# Mutating an antibody Fv against YddM

The binder, an antibody Fv, covers a largely helical surface of YddM, a putative helix-turn-helix transcriptional regulator from Enterobacterales. This surface combines hydrophobic patches, acidic and basic side chains, and exposed backbone. Every statement about binding here is inferred from computed structures, and nothing has been measured.

Target sequence: MRQFKISHPGEIIARDLEDLGVSGRRFALNIGVTPATVSRFLAGKTALTPTLAIRIAAALGSTPEFWLRLQSA

Starting design: VH: QVQLVQSGAEVKKPGASVKVSCKASGYTFTSYYMHWVRQAPGQGLEWMGYINPYDGGTKYHQNFKDRVTMTRDTSISTAYMELSRLRSDDTAVYYCARDLRKQSPSLIFAYWGQGTTVTVSS VL: DIVMSQSPSSLSASVGDRVTITCKSSQSIYSVYLEKEMLAWYQQKPGKSPKLLIYWASRRASGVPDRFSGSGSGTDFTLTISSLQPEDFATYYCQQSLSGATFGQGTKLEIK

Here is the predicted structure of the unmutated complex.
């Protein structure tokens, strides 16, 4: 059985932030969440919540549903 | 090498529909948003919307929302744009364009198809 | 929609000239989320599809010669070609990406 490789949402977002030159801390402040929330999520220590998905979609585009779907895969 | 190859020119009458295809190669089709942009003769560029080939999710510009449908077939790495209820001012070159960023609709158009001329005349 | 206005509509210049094209948006296109000016520049030669030159106002796309540079912030942006080459004959478009995508009306550059 062949498995699709789907990037974890934290992995995609970390790559985007690196290319943008925006730290995870500054991104968290820019989207109105705590730096700890973003840090734990990017490190894979917490799941993407619906609230965080809404904030990420507002910043990076797509929909909250898309980001949540990547996580469940 | 990224390539976007579009279907050939179309001549349509007012009231008809047109479906333009865009076959992608040289990259993972489902990893990048696909946009559609048109250009009327002697005019500038007009963004119509995008599709996420991963899940088929779409976003359309308000001017086209009632008449455009964007789809894809992941088994042949092909995106489609269908515009219905055509009128003469829909005469344009229609482009598919791949987003610059992986899994993100940055709306920066890094790679473009060769264009498909659609002529709407009675 | 955010309206993008380019100036001039057309210009003629000689090989070797420094050329500046301006683009003005109807409102700020700065993204506080991404800390970027959400502006891109495209080159389109007759009968061809557009080619990305610059994004985020000043970042040059891969393979674009360094004579092309972009600058600006807020609502006022410029594309500069530092030493015009014969192959630079084209129409140039600016485009905002903060809210959907809208393009300027284009600037036609003719080489004499």
């Amino acid at each position: 059985m062949r498995q699709f490789k789907i990037s974890h949402p934290g992995e995609i977002i970390a790559r985007d932030l690196e290319d943008l030159g925006v730290s995870g801390r500054r991104f968290a402040l820019n989207i109105g969440v705590t730096p700890a929330t973003v840090s734990r999520f990017l490190a894979g220590k917490t799941a993407l919540t619906p609230t965080l998905a809404i904030r990420i979609a507002a910043a990076l585009g797509s929909t909250p549903e898309f980001w949540l779907r990547l996580q469940s895969a | 090498q990224v390539q976007l190859v579009q279907s050939g020119a179309e001549v349509k009458k007012p009231g008809a529909s047109v479906k333009v295809s865009c076959k992608a190669s040289g990259y993972t089709f489902t990893s990048y948003y696909m946009h559609w942009v048109r250009q009327a003769p002697g005019q500038g560029l007009e963004w119509m919307g995008y599709i996420n080939p991963y899940d088929g999710g779409t976003k359309y510009h308000q001017n086209f929302k009632d008449r455009v449908t964007m789809t894809r077939d992941t088994s042949i790495s092909t995106a489609y744009m269908e515009l219905s209820r055509l009128r003469s001012d829909d005469t344009a070159v229609y482009y598919c364009a791949r987003d610059l960023r992986k899994q993100s609709p940055s709306l920066i158009f890094a790679y473009w198809g060769q264009g498909t001329t659609v002529t709407v005349s009675s | 929609d955010i309206v993008m206005s380019q100036s001039p509509s057309s210009l003629s210049a000689s090989v070797g000239d420094r050329v500046t094209i301006t683009c003005k948006s109807s409102q700020s296109i700065y993204s506080v989320y991404l800390e970027k000016e959400m502006l891109a520049w495209y080159q389109q030669k007759p009968g061809k599809s557009p080619k990305l030159l610059i994004y985020w106002a000043s970042r040059r796309a891969s393979g674009v010669p360094d004579r092309f540079s972009g600058s600006g912030s807020g609502t006022d942006f410029t594309l500069t070609i530092s030493s015009l080459q014969p192959e630079d004959f084209a129409t140039y478009y600016c485009q905002q990406s903060l809210s959907g995508a809208t393009f300027g009306q284009g600037t036609k550059l003719e080489i004499k």

Numbering runs sequentially along each chain and follows no antibody scheme. Binder residues are marked VH or VL, and unmarked residues belong to the target.

At the start, CDR-H2 lies against Phe66, Arg69 and Leu70, while CDR-H3 reaches Ile12, Asp16, Asp19 and the stretch from Leu60 to Ser62. CDR-L1 covers Leu20, Arg26, Asn30 and their neighbours, and CDR-L2 meets Asp19 and Leu20.

## 1. VH Tyr50 to Leu and VH Arg101 to Tyr

This double mutant shows greatly reduced predicted binding compared with the starting design, which is retained. VH Tyr50 only grazes Ser62, whereas VH Arg101 forms salt bridges with Asp16 and Asp19. The mutant cannot be placed reliably on the target. Removing a positive charge beside these acids is a plausible cause, but neither mutation is tested alone.

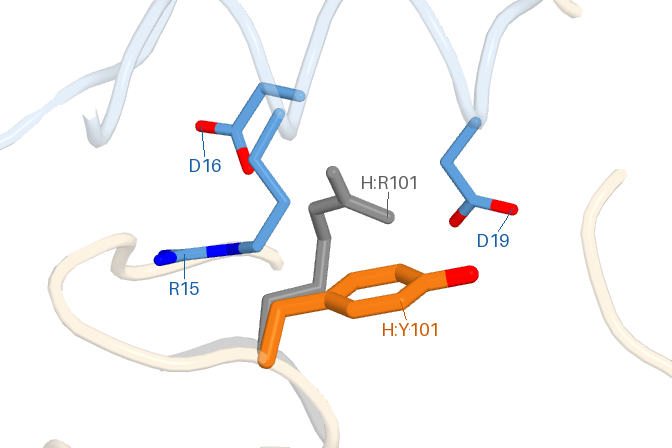
VH Arg101 to Tyr, laid onto the earlier pose near Arg15, Asp16 and Asp19, with the old side chain gray, the new one orange and target residues blue. Each close-up shows one of several predicted models, with close polar atoms joined by dashes; only those that persist from model to model count as bonds in the text.

## 2. VH Gly57 to Asn and VH Leu100 to Tyr

Modelled with the target, this mutant appears to be a much stronger binder and becomes the best design so far. Neither original residue makes a lasting contact. Now VH Asn57 brushes Thr63, and VH Tyr100 hydrogen-bonds to Asp19. Elsewhere, VH Arg101 loses its salt bridge to Asp16, and VH Ser104 its hydrogen bond to the Leu60 backbone. Tyrosine offers the carboxylate a donor that leucine lacks, which may explain the gain, though the credit belongs to the pair.

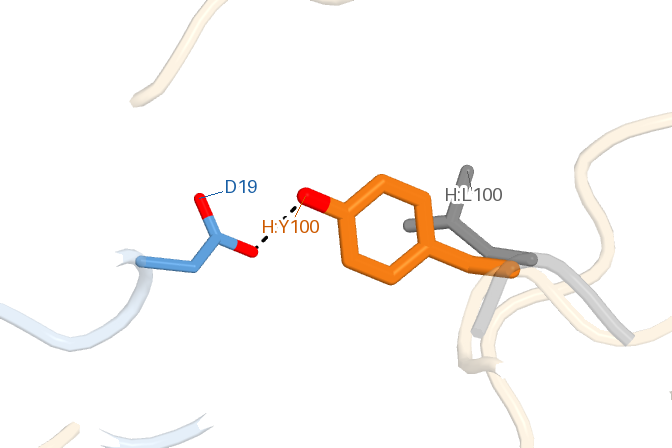
VH Leu100 to Tyr, shown with Asp19.

## 3. VH Ser104 to Gly

Bearing this mutation, the binder is predicted to bind about as strongly as the best design so far, so serine stays. VH Ser104 rests against Leu60 and Trp67, while glycine only skims Leu60 and Ser62. VH Arg101 may compensate: it regains its Asp16 salt bridge, packs against Leu60 and hydrogen-bonds to that residue's backbone.

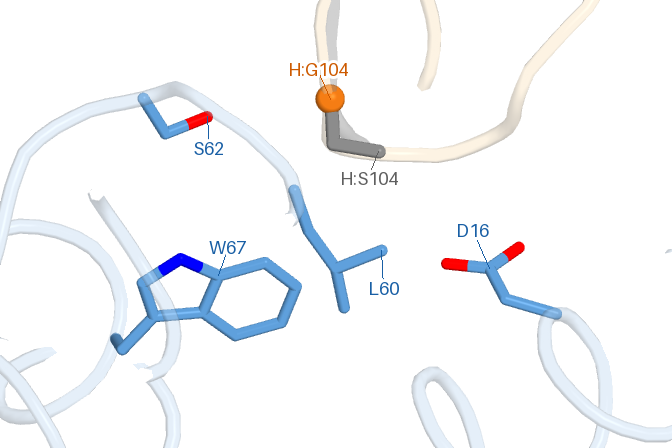
VH Ser104 to Gly, shown with Asp16, Leu60, Ser62 and Trp67.

## 4. VH Tyr54 to Trp and VH Arg101 to Glu

After these mutations, the binder is expected to show a large loss in affinity, and both are discarded. Beforehand, VH Tyr54 sits against Ile6, Phe66 and Leu70, and VH Arg101 against Asp16. The mutant has no dependable binding orientation. Glutamate may be repelled by the target's aspartates and tryptophan may crowd its site, but the effects cannot be separated.

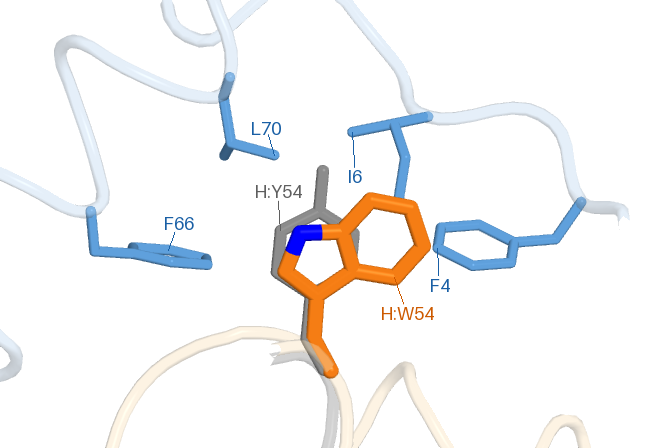
VH Tyr54 to Trp, laid onto the earlier pose near Phe4, Ile6, Phe66 and Leu70.

## 5. VH Tyr54 to Phe

The phenylalanine mutant brings no clear gain or loss in predicted binding and is not kept. The ring still meets Phe66 but loses Ile6 and Leu70, while VH Arg101 recovers its Asp16 salt bridge. The hydroxyl seems dispensable, although that recovered bridge could mask a cost.

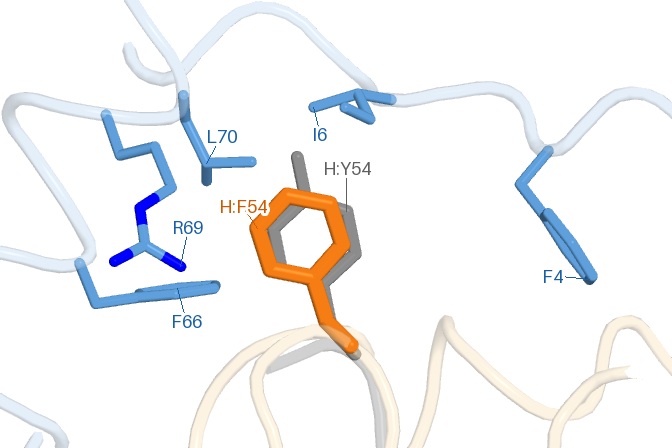
VH Tyr54 to Phe, shown with Phe4, Ile6, Phe66, Arg69 and Leu70.

## 6. VL Ile29 to Val

This mutant shows essentially unchanged predicted binding, and isoleucine stays. Neither side chain makes sustained contact with YddM, so trimming a methyl group probably goes unnoticed at the interface.

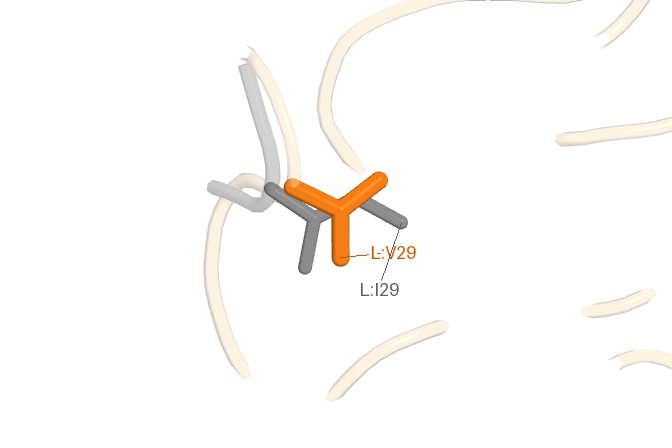
VL Ile29 to Val, with no target residue near enough to draw.

## 7. VL Lys36 to Trp

In the model, this mutant appears to be a far weaker binder, and it is dropped. VL Lys36 lies against Leu20 and hydrogen-bonds to its backbone. With tryptophan, no trustworthy arrangement of the complex emerges. Lysine combines a slim aliphatic stem with a donor at its tip, a geometry that a bulky, rigid indole probably cannot reproduce.

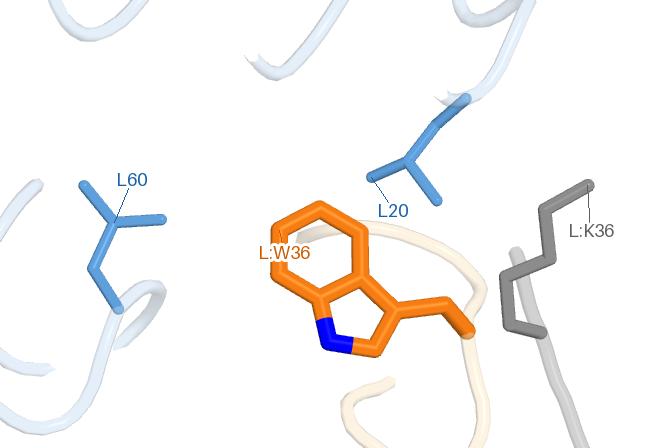
VL Lys36 to Trp, shown with Leu20 and Leu60.

## 8. VL Ser31 to Asn

With this mutation, the binder is predicted to bind more strongly, making it the best design so far. Serine has no persistent target contact, and the longer asparagine just reaches Ala59. So light a touch does not really explain the gain.

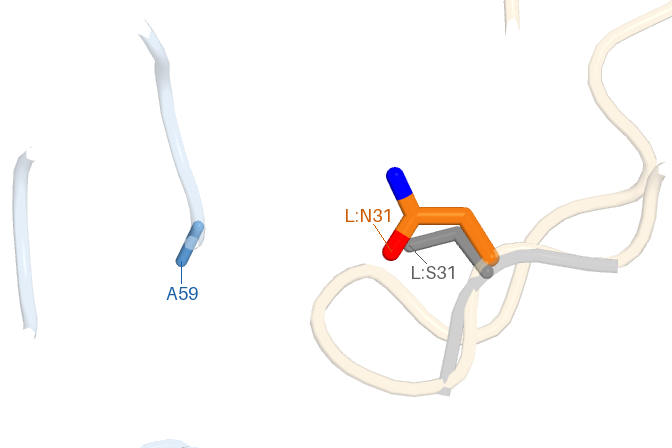
VL Ser31 to Asn, shown with Ala59.

## 9. VH Gln103 to Met

After this mutation, the binder is expected to gain affinity over the best design so far, and methionine is carried forward. Glutamine already lies against Ile12 and Phe66. Methionine keeps both and adds Leu70. A flexible, nonpolar side chain probably suits this hydrophobic patch better than an amide, which is costly to remove from water.

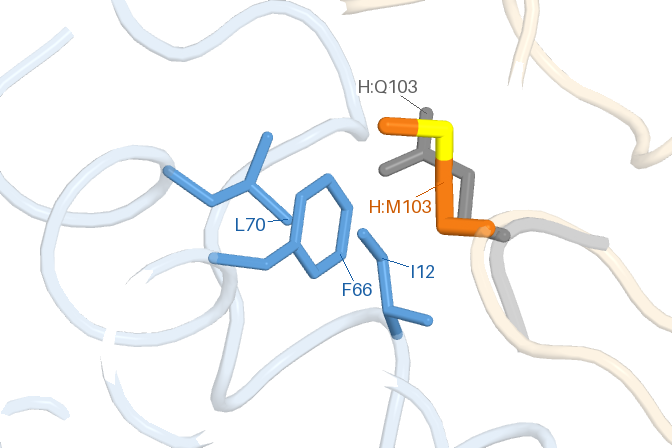
VH Gln103 to Met, shown with Ile12, Phe66 and Leu70.

## 10. VH Tyr54 to Leu and VH Pro105 to Ser

This mutant is one to drop, with far worse predicted binding. VH Leu54 keeps the tyrosine's contact with Phe66 but loses Leu70. VH Ser105 trades proline's packing against Gly61 and Ser62 for a hydrogen bond to the Ser62 backbone, and the VH Met103 backbone also bonds to Ser62. Meanwhile, VH Asp55 loses its Arg69 salt bridge and VH Ser104 leaves Trp67. The new hydrogen bonds apparently cannot offset these losses, and either mutation could be responsible.

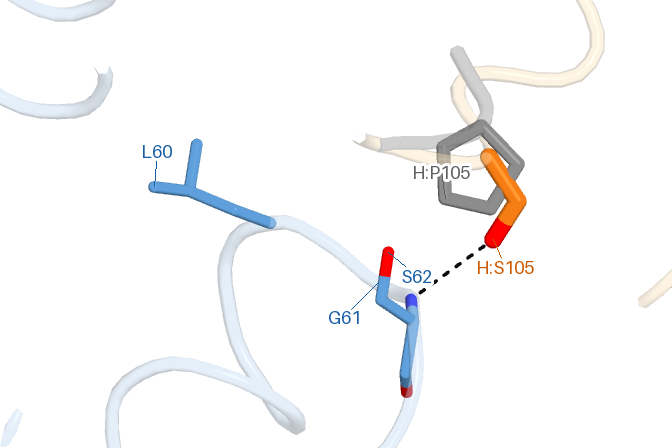
VH Pro105 to Ser, shown with Leu60, Gly61 and Ser62.

## 11. VH Tyr33 to Phe and VH Asp55 to Met

This double mutant shows reduced predicted binding and is set aside. Without the hydroxyl, VH Phe33 loses the hydrogen bond to Ser62 and merely grazes it. VH Met55 replaces aspartate's salt bridge to Arg69 with packing against Phe66 and Arg69. Nonpolar contact seems a poor substitute for at least one of these polar interactions.

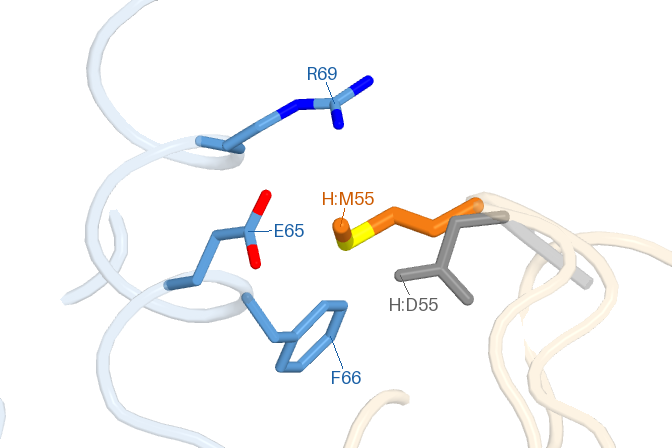
VH Asp55 to Met, shown with Glu65, Phe66 and Arg69.

## 12. VH Tyr33 to Thr

Modelled in the complex, this mutant seems no different as a binder, so tyrosine stays. Threonine gives up the Ser62 hydrogen bond and finds no stable replacement. VH Ser104 also loses its packing with Leu60, and VH Pro105 with Gly61. The hydrogen bond thus looks expendable, which points to VH Asp55 to Met as the likelier cause of the previous loss, without proving it.

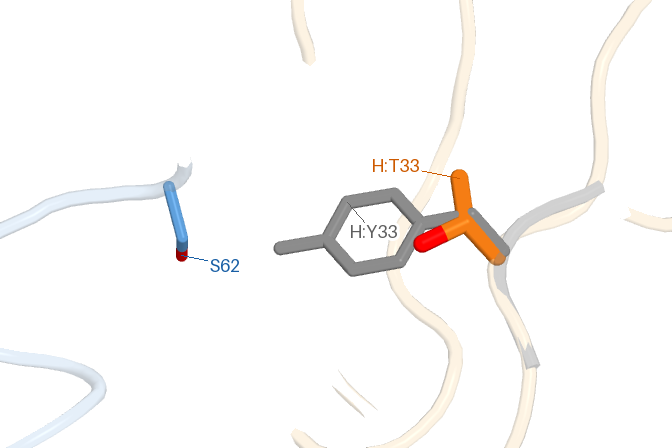
VH Tyr33 to Thr, shown with Ser62.

## 13. VH Asn52 to Glu and VL Trp56 to Tyr

Bearing both mutations, the binder is predicted to bind much less strongly, and neither is kept. VH Glu52 presses against Phe66, which asparagine only brushes, while VL Tyr56 keeps tryptophan's contact with Leu20 but loses Asp19. VH Tyr54 comes off Phe66, and VH Ser104 off Leu60. VH Arg101 gains salt bridges to Asp16 and Asp19, and VL Leu34 reaches Leu60, without rescuing the mutant. The cost may come from a charge against a hydrophobic ring, from the smaller VL aromatic, or from both.

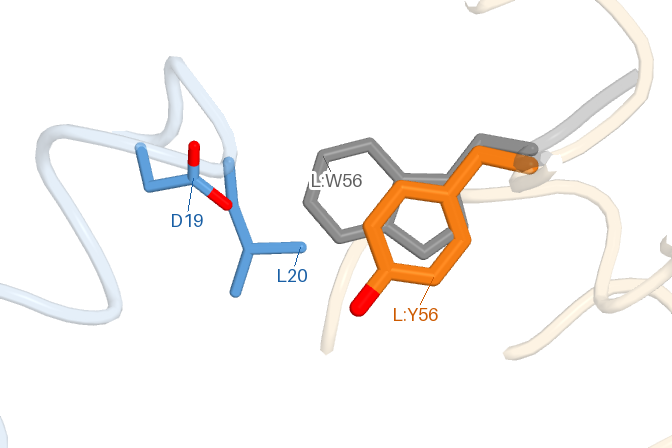
VL Trp56 to Tyr, shown with Asp19 and Leu20.

## 14. VL Arg59 to Tyr

After this mutation, the binder is expected to lose affinity, so arginine stays. VL Arg59 forms a salt bridge with Asp19 and hydrogen-bonds to its backbone, whereas tyrosine has no lasting hold on the target. VH Tyr100 also loses its bond to Asp19, and VH Ser104 its packing with Leu60 and Trp67. A salt bridge from VH Arg101 to Asp16 and a hydrogen bond from the VH Met103 backbone to Ser62 appear, but the grip on Asp19 seems to matter more.

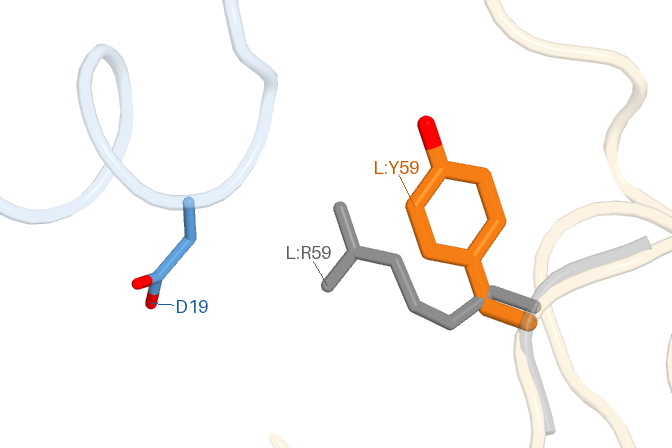
VL Arg59 to Tyr, shown with Asp19.

## 15. VL Trp56 to Ile

The isoleucine mutant is one to drop, as its computed binding is worse. Tryptophan spans Asp19 and Leu20, while isoleucine reaches only Leu20. Other packing shifts too: VH Arg101 gains Leu20 and VL Leu34 gains Phe27 and Leu60, but VH Ser104 loses Leu60 and Trp67, and VL Glu35 loses Val22. Tyrosine here also fails to cover Asp19, suggesting that the breadth of the indole matters.

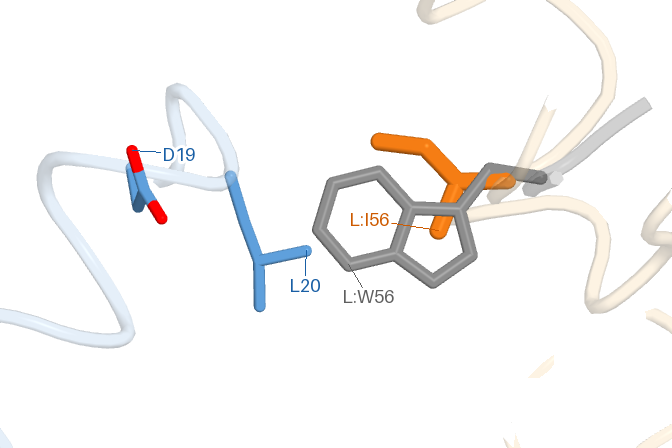
VL Trp56 to Ile, shown with Asp19 and Leu20.

## 16. VL Val32 to Ile

This mutant shows about the same predicted binding and is not adopted. The backbone of VL Val32 hydrogen-bonds to Asn30, whereas isoleucine makes only glancing contact there. The bond may be expendable because VL Glu35 also holds Asn30.

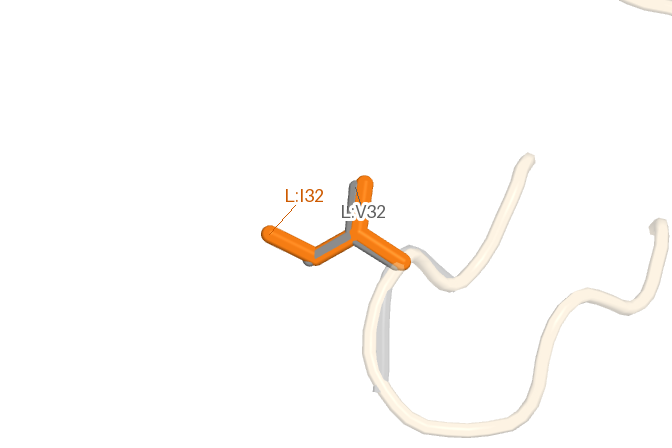
VL Val32 to Ile, with no target residue near enough to draw.

## 17. VH Tyr100 to His and VH Ser104 to Ala

As modelled, this mutant appears to be a weaker binder, and it is discarded. VH His100 only skims Asp19, losing tyrosine's hydrogen bond. VH Ala104 turns serine's packing against Leu60 and Trp67 into faint contact with these and Ser62. The loss comes although VH Arg101 regains its Asp16 salt bridge and the VH Met103 backbone bonds to Ser62. Because glycine is tolerated at VH 104 in an earlier design, histidine's shorter reach is the likelier cause, though it is not tested alone.

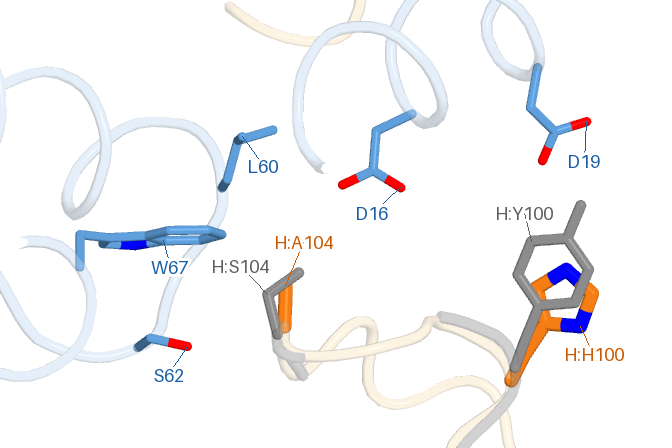
VH Ser104 to Ala and VH Tyr100 to His, shown with Asp16, Asp19, Leu60, Ser62 and Trp67.

## The best design and what YddM favors

The best design overall is mutant 9, which carries VH Gly57 to Asn, VH Leu100 to Tyr, VH Gln103 to Met and VL Ser31 to Asn. It is predicted to bind far better than the start, and its interface is modelled with confidence.

Final design: VH: QVQLVQSGAEVKKPGASVKVSCKASGYTFTSYYMHWVRQAPGQGLEWMGYINPYDGNTKYHQNFKDRVTMTRDTSISTAYMELSRLRSDDTAVYYCARDYRKMSPSLIFAYWGQGTTVTVSS VL: DIVMSQSPSSLSASVGDRVTITCKSSQSIYNVYLEKEMLAWYQQKPGKSPKLLIYWASRRASGVPDRFSGSGSGTDFTLTISSLQPEDFATYYCQQSLSGATFGQGTKLEIK

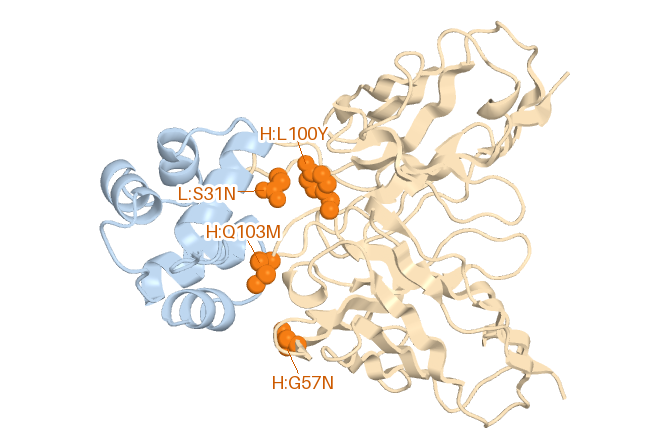
The whole final complex, with the target pale blue, the binder pale orange and side chains that differ from the start as orange spheres.

The predictions most clearly favor a close hold on Asp19 and Leu20. Single mutations support a positively charged arginine at VL 59, a broad tryptophan at VL 56 and a slender, hydrogen-bonding lysine at VL 36. Paired mutations suggest that Asp19 also favors a long donor, tyrosine, at VH 100.

On the hydrophobic patch of Ile12, Phe66 and Leu70, the predictions favor methionine at VH 103 and accept either tyrosine or phenylalanine at VH 54. With less certainty, they support an acid at VH 55 facing Arg69, arginine at VH 101 beside Asp16, and proline at VH 105 against Gly61 and Ser62. Asparagine is favored at VL 31 for unclear reasons, while VH 33, VH 104, VL 29 and VL 32 each tolerate the single mutation tried.

The models argue against loosening the hold on Asp19 or putting a bulky ring at VL 36. More tentatively, they argue against placing acids beside Asp16 or Phe66. A new salt bridge or hydrogen bond is not enough by itself, since several mutants gain one and still lose predicted affinity.